# Side-chain replacements in a minibinder against a bacterial OsmC-like protein

A phenylalanine projected from a helix of the target, a bacterial OsmC-like protein, with a lysine and an arginine following it on successive turns. This pairing of an aromatic ring with positive charge marked the site covered by a 94-residue helical minibinder. All structures and binding outcomes described here were computed, not measured.

Target sequence: MTSSSTKNMVNGINIEQSFVIQKQIREDREGEIAKPKYQTTVTWNDGYHTTANVTDGQTVTGDEPPRYGGGGMGLSPQDLLLTAVGHCLTASYIGGLSAARINVKSLKLHVSGRVNFGVAYAVETGYPGFEDINVVVEIETDVPQEEVTALLEKLKATAPIPDTIMRPVPVNIEIRHPSK

Starting binder sequence: SRKRREAQRLIYELYRLLEFADNNGLSQDTINEARDVSDQIMDLLFDLKDMDIASEINVIQFFVAPGDPSKGSQDEVRSLRKRAKRIIKKFEGQ

Computed backbone of the complex, before any changes:
Amino acid sequence: MTSSSTKNMVNGINIEQSFVIQKQIREDREGEIAKPKYQTTVTWNDGYHTTANVTDGQTVTGDEPPRYGGGGMGLSPQDLLLTAVGHCLTASYIGGLSAARINVKSLKLHVSGRVNFGVAYAVETGYPGFEDINVVVEIETDVPQEEVTALLEKLKATAPIPDTIMRPVPVNIEIRHPSK
Amino acid sequence: SRKRREAQRLIYELYRLLEFADNNGLSQDTINEARDVSDQIMDLLFDLKDMDIASEINVIQFFVAPGDPSKGSQDEVRSLRKRAKRIIKKFEGQ
């Protein structure tokens, strides 16, 4: 049997499965599906070179560019943060548009932001984070632009990574010194 | 079937909630009620395997999602009301 399953594949997403997941979240009293825990382990190798062990054996390499004393062997923390914003918004957009049966011809997000390293290098006082983060969305679909724009605004509001950045989310740090 | 009759009734209830909001302004109480009704509709539509109507209801759900009480304009509420009316007609015609 293939035709009914093909009908529910929109933009490469199985929207019947999306609705199954929504139902599972509504029924989830223990938080196993609705409130998953994400974890990474970042290990320092040398210089600014790091390796993050993420999901199912996947890794991400971090480093700084040569102009900031790194080896250029991986992505900077700034690159990774902007990528996470773009990835999350893209997933939210394509998931919601697909569930609404809106066919997407193209979708590209341009994510940028400015950082002042003066604070990070103890040259000046102030906030060391991004001064802003900007996203430009290029999208082509099979429905009128006004309808798409309205839906994207609602989908942005439920996207976890942009929300995390936009609110004061506590970052708790515990320092442990392994015994020899 | 019993589930189809229930879905029909709840879709009409969702329409009435949006009609009330269109006429009187959108409130947090109306948003909460619309969300609860739409969740019940989705459960029934899943059991009925009506993914076409489920997609239509899901659009309304994004506008009444928790944590975004919207901010919705009167034009948005009116649009959702018209969508709900179209859903009623489409569901009755199946």
């Amino acid at each position: 049997m293939t035709s009914s399953s093909t009908k529910n594949m929109v933009n490469g997403i199985n929207i019947e499965q999306s609705f199954v997941i929504q139902k599972q979240i509504r029924e989830d009293r223990e938080g196993e599906i609705a409130k998953p825990k994400y974890q990474t382990t970042v290990t320092w190798n040398d210089g600014y070179h790091t390796t993050a062990n993420v999901t199912d054996g996947q890794t991400v390499t971090g480093d700084e560019p040569p102009r900031y004393g790194g080896g250029g062997m991986g992505l900077s923390p700034q690159d990774l943060l902007l990528t996470a914003v773009g990835h999350c918004l893209t997933a939210s957009y394509i998931g919601g548009l697909s569930a609404a049966r809106i066919n997407v011809k193209s979708l590209k997000l341009h994510v940028s932001g400015r950082v002042n390293f003066g604070v990070a290098y103890a040259v000046e006082t102030g906030y060391p984070g991004f001064e802003d983060i900007n996203v430009v969305v290029e999208i082509e679909t099979d429905v009128p632009q006004e309808e798409v724009t309205a839906l994207l605004e609602k989908l942005k509001a439920t996207a976890p990574i942009p929300d995390t950045i936009m609110r004061p989310v506590p970052v708790n740090i515990e320092i442990r010194h392994p015994s020899k | 079937s019993r589930k189809r009759r229930e879905a029909q009734r709840l879709i009409y209830e969702l329409y009435r909630l949006l009609e009330f909001a269109d006429n009187n302004g959108l409130s947090q109480d109306t948003i909460n009620e619309a969300r609860d009704v739409s969740d019940q509709i989705m459960d029934l539509l899943f059991d009925l395997k009506d993914m076409d109507i489920a997609s239509e209801i899901n659009v309304i759900q994004f506008f009444v999602a928790p944590g975004d009480p919207s901010k919705g304009s009167q034009d948005e509420v009116r649009s959702l009301r018209k969508r709900a009316k179209r859903i009623i007609k489409k569901f009755e015609g199946q």

In the starting model, binder helices 2 and 3 surrounded that phenylalanine, F19. Helix 2 also met the target's K23 and R26, while helix 3 ran past target residues A99 to R101 toward the helix bearing K154. Each mutant was compared with the reference, meaning the best design up to that point.

## 1. S55->Q/N58->F

The helix 3 replacements S55->Q/N58->F were predicted to weaken binding greatly, and the starting design remained the reference. Binder S55 had hydrogen-bonded to the target's R101 and A99 backbone while resting against A100, and binder N58 had lain against target F19. The mutant could not be placed reliably on the target. Two larger side chains may have crowded a close-fitting surface, but their effects could not be separated.

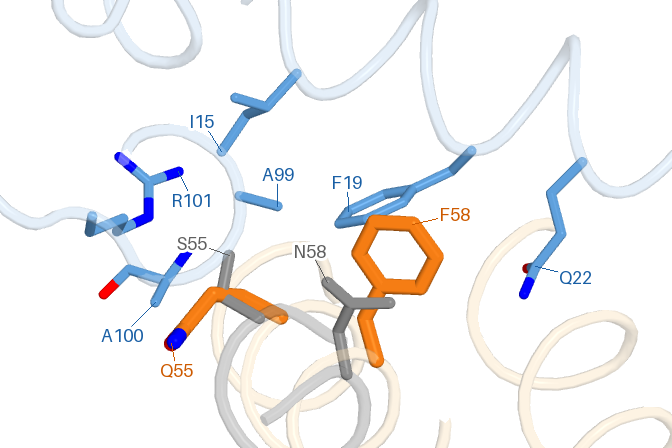
S55->Q/N58->F near target F19, A99, A100 and R101, with old side chains in gray, new ones in orange and target residues in blue. Throughout, dashed lines are the polar contacts of just the one model drawn; the text follows the consensus of the predictions, so the two can differ.

## 2. D39->G/F62->A

With D39->G in helix 2 and F62->A in helix 3, the mutant ranked higher and became the reference. Binder D39 had leaned on target R26, and F62 on target L155, whereas their small successors only grazed the surface. Elsewhere, binder F63 gained contact with target L151, and binder P66 with K154 and A157. Removing bulk may have let these neighbors settle closer, although neither replacement could be credited alone.

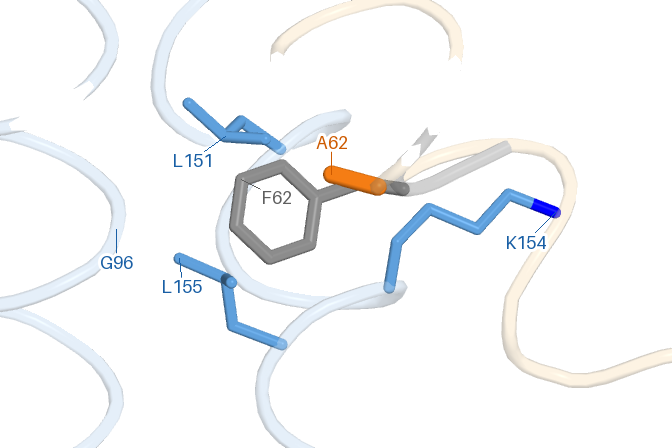
F62->A beside target L151, K154 and L155.

## 3. D43->A

The single replacement D43->A in helix 2 was expected to reduce affinity sharply and was not kept. The aspartate had formed a salt bridge with target R26, and without it no dependable binding arrangement emerged. Alanine suits a helix but carries no charge, so the loss probably reflected a need for a carboxylate opposite this basic patch.

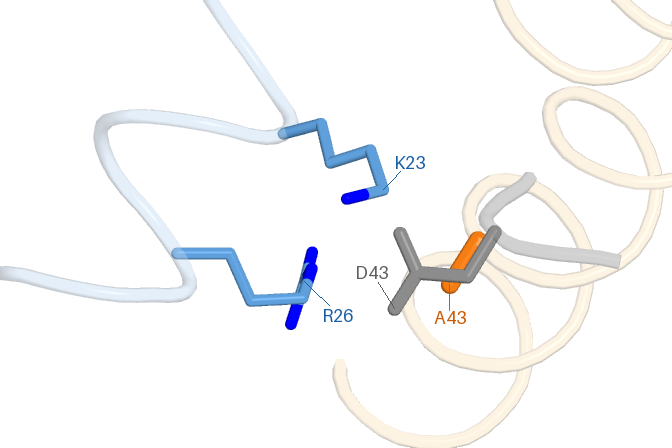
D43->A opposite target K23 and R26.

## 4. F63->Y/R83->L

Combining F63->Y in helix 3 with R83->L in helix 4 gave a mutant that ranked lower, leaving the reference in place. Binder F63 had touched target A150, L151 and K154, but the more polar tyrosine retained only K154. Leucine gave up the salt bridge from binder R83 to target E147 and found no lasting partner. This comparison alone could not apportion the cost.

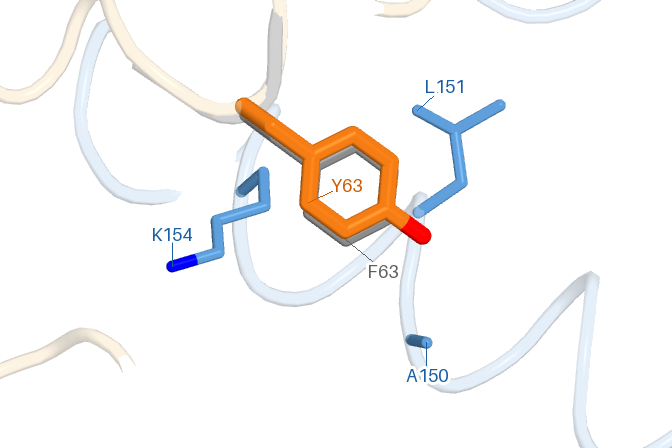
F63->Y with target A150, L151 and K154.

## 5. Q61->N/F63->V

Q61->N/F63->V, both in helix 3, was predicted to diminish binding severely and was discarded. In the reference, binder Q61 hydrogen-bonded to target Q22, and F63 covered the target patch around L151. The mutant yielded no trustworthy complex. Both new side chains had less reach, and valine is also a poorer helix former, so either change might have contributed.

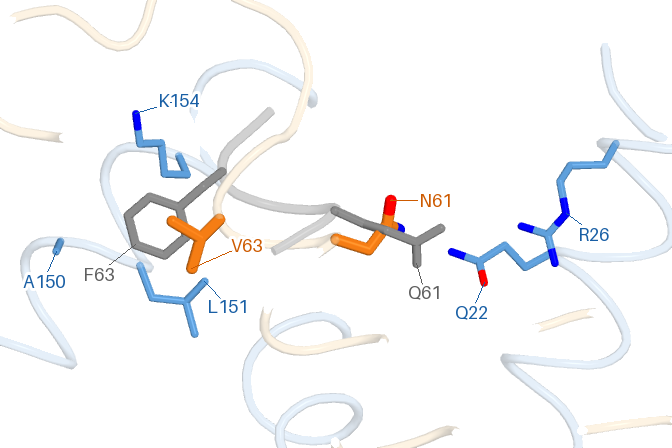
Q61->N/F63->V with target Q22, A150, L151 and K154.

## 6. P66->Q/G72->V

The loop replacements P66->Q/G72->V were expected to enhance affinity, and both entered the reference. Binder P66 had contacted target K154, A157 and T158, of which glutamine kept only A157. Binder G72 had no consistent partner, and valine merely brushed K154. These contacts did not explain the gain, which may have come from a change in loop conformation.

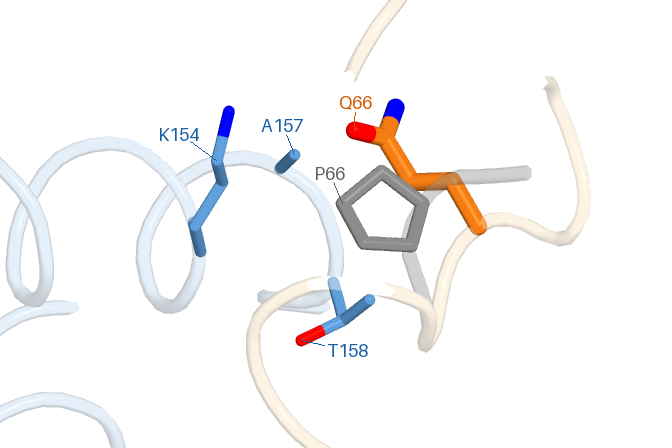
P66->Q near target K154, A157 and T158.

## 7. Q61->I

Q61->I in helix 3 left predicted binding essentially unchanged and was not adopted. Isoleucine could not reproduce the glutamine's hydrogen bond and only skimmed target Q22, but binder N58 now hydrogen-bonded to that residue. A neighbor one turn away thus appeared able to compensate.

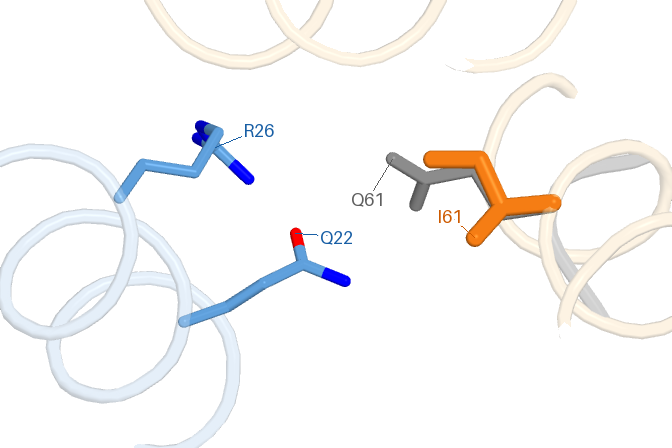
Q61->I beside target Q22 and R26.

## 8. M42->W/M51->A

The mutant carrying M42->W in helix 2 and M51->A in helix 3 ranked far lower, so the reference stood. Both methionines had pressed against target F19, with M51 also reaching the target's N8 and E16. No reliable complex was obtained. Tryptophan may have been too bulky beside the ring, or alanine too small to cover it, or both.

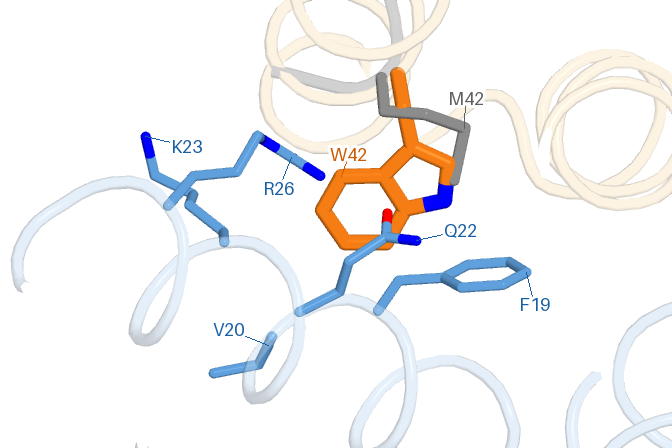
M42->W laid onto the earlier design's pose, near target F19, V20, Q22, K23 and R26.

## 9. D43->W/F63->W

Introducing tryptophans into helices 2 and 3, as D43->W/F63->W, was predicted to weaken binding drastically, and neither was retained. Binder D43 had paired with target K23 and R26 in this reference, while F63 lay on target A150, L151 and K154. The mutant's position on the target was uncertain. Its resemblance to mutant 3 suggested that losing the aspartate could account for the result.

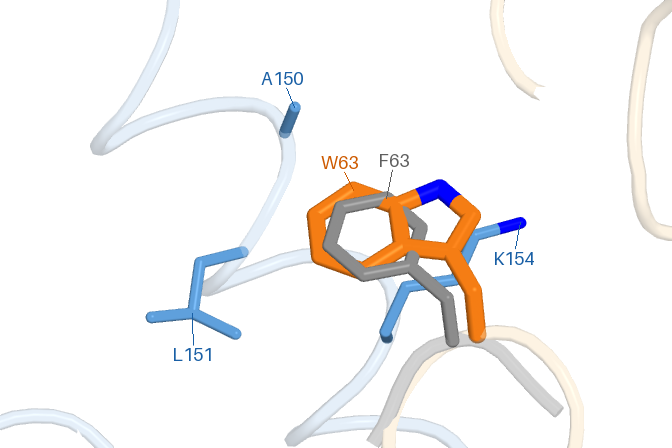
F63->W near target A150, L151 and K154.

## 10. F63->Y

On its own, F63->Y ranked about level with the reference, which kept its phenylalanine. Tyrosine at this helix 3 position again held target K154 while losing A150 and L151. That tolerance pointed to R83->L as the likelier liability in mutant 4, although the binder's loop had changed between the two comparisons.

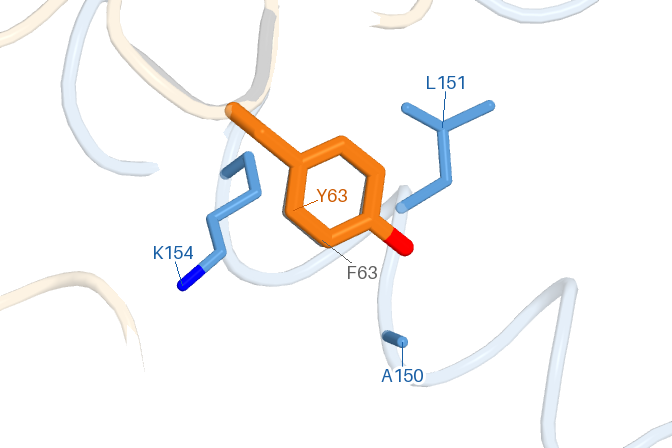
F63->Y alongside target A150, L151 and K154.

## 11. F46->V

F46->V in helix 2 was predicted to boost binding greatly, making this mutant the new reference. The phenylalanine had rested on target V20 and K23. Valine kept both and added target F19. Nearby, binder D43 packed against K23 and R26, and binder D47 gained a salt bridge to K23. The large ring had plausibly held the two helices apart, whereas a compact hydrophobic group allowed both nonpolar and charged partners to meet.

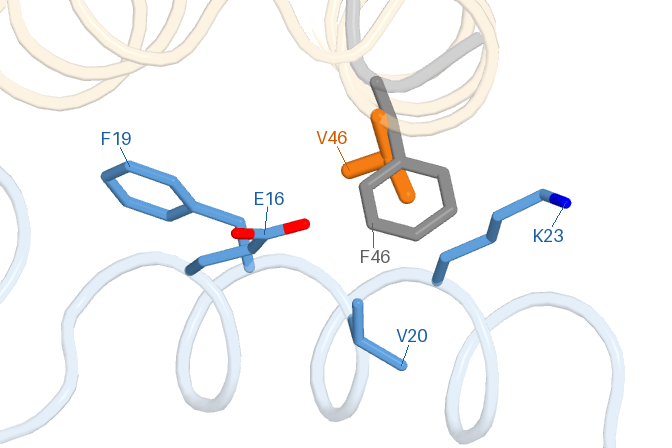
F46->V among target E16, F19, V20 and K23.

## 12. S38->A/N58->S

Expected affinity hardly moved with S38->A/N58->S, and the reference was unchanged. Binder position 38, in helix 2, made no persistent target contact as either residue. In helix 3, S58 preserved the asparagine's contact with target F19 and added a hydrogen bond to the target backbone at A99. An extra hydrogen bond need not help, since its partners must first give up bonds to water.

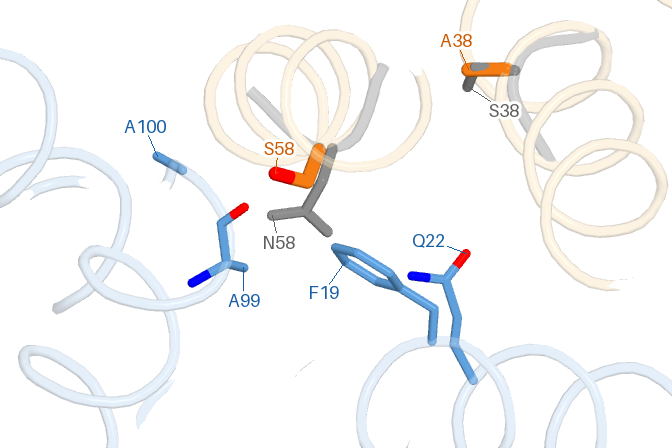
S38->A/N58->S, shown with target F19, Q22, A99 and A100.

## 13. M51->V/F63->W

The helix 3 pair M51->V/F63->W ranked about the same as the reference and was not carried forward. Valine retained target N8, E16 and F19 and added I15, while tryptophan covered the same target residues as F63. Binder S55 gained contact with F19 but lost its hold on target R101, and binder R83 lost its salt bridge to E147. Gains and losses may have balanced, and that bridge appeared dispensable here. The accommodation of W63 also further implicated D43->W in mutant 9.

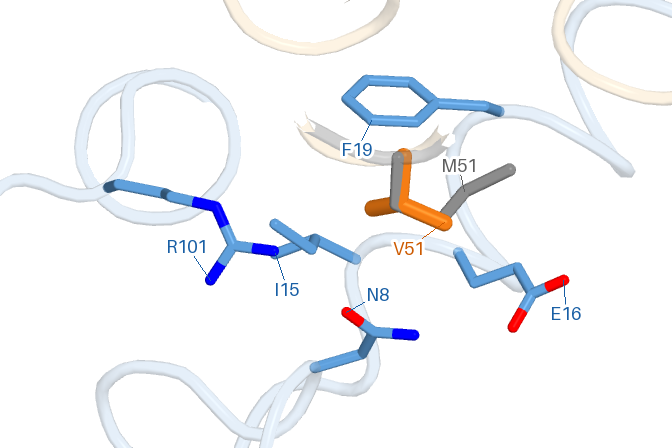
M51->V near target N8, I15, E16 and F19.

## 14. D52->T/F63->P

D52->T/F63->P, also in helix 3, was expected to reduce affinity steeply and was set aside. Binder D52 had formed salt bridges with target K7 and R101, whereas threonine scarcely reached R101. Proline made only glancing contact with target K154, and the bridge from binder R83 to target E147 disappeared. Lost charge, lost aromatic packing and distortion of the helix by proline were all plausible causes.

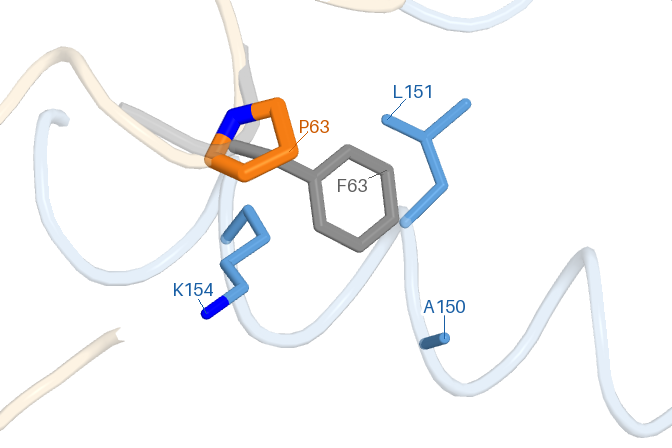
F63->P beside target A150, L151 and K154.

## 15. D47->A/D52->E

With D47->A in helix 2 and D52->E in helix 3, the mutant ranked lower and did not displace the reference. Alanine removed the salt bridge to target K23. Glutamate preserved the charge at binder position 52 but made only marginal contact with target K7 and R101, suggesting that its extra length misplaced the carboxylate. Either loss could have contributed.

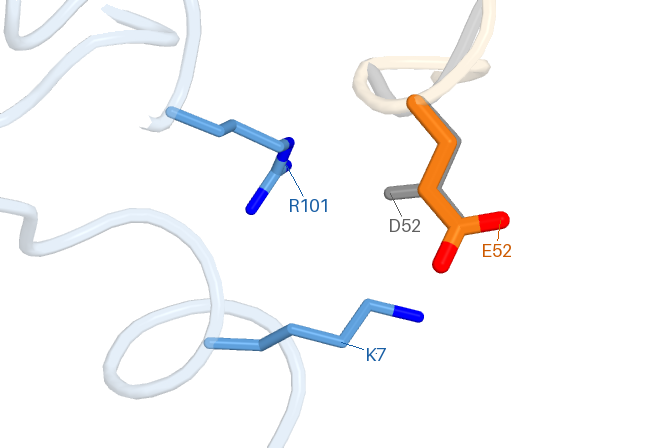
D52->E opposite target K7 and R101.

## The resulting design

The best design was mutant 11, which carried D39->G/F46->V/F62->A/P66->Q/G72->V and ranked far higher than the start, with a confidently predicted interface.

Final binder sequence: SRKRREAQRLIYELYRLLEFADNNGLSQDTINEARDVSGQIMDLLVDLKDMDIASEINVIQAFVAQGDPSKVSQDEVRSLRKRAKRIIKKFEGQ

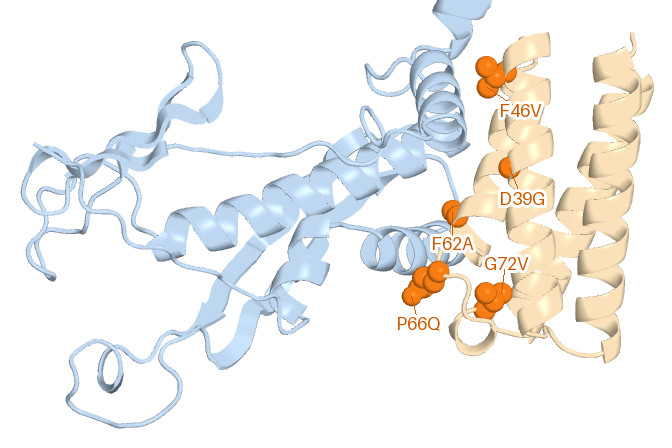
The final complex, with the target in pale blue, the binder in pale orange and side chains that differ from the start as orange spheres.

## What the target wanted from a binder

The predictions favored close packing around target F19, supplied by binder M42, V46, M51, A54 and N58. The clearest single gain came from a compact hydrophobic side chain at position 46. They also favored aspartates facing the target's basic residues: binder D43 at R26 above all and, on evidence from paired replacements, D47 at K23 and D52 at K7 and R101.

Against the target's K154 helix, an aromatic residue at binder position 63 appeared suitable, with phenylalanine, tyrosine and tryptophan each tolerated in at least one mutant. Small residues at 39 and 62 were favored as a pair, as were Q66 and V72 in the loop, while position 61 could do without its hydrogen bond.

The main change to avoid was removal of the charge at 43. The predictions also disfavored combinations that enlarged 55 and 58, put tryptophan at 42 with alanine at 51, placed valine or proline at 63, or introduced leucine at 83. Overall, they favored side chains small enough to let the helices approach, with carboxylates positioned to meet the target's positive charges.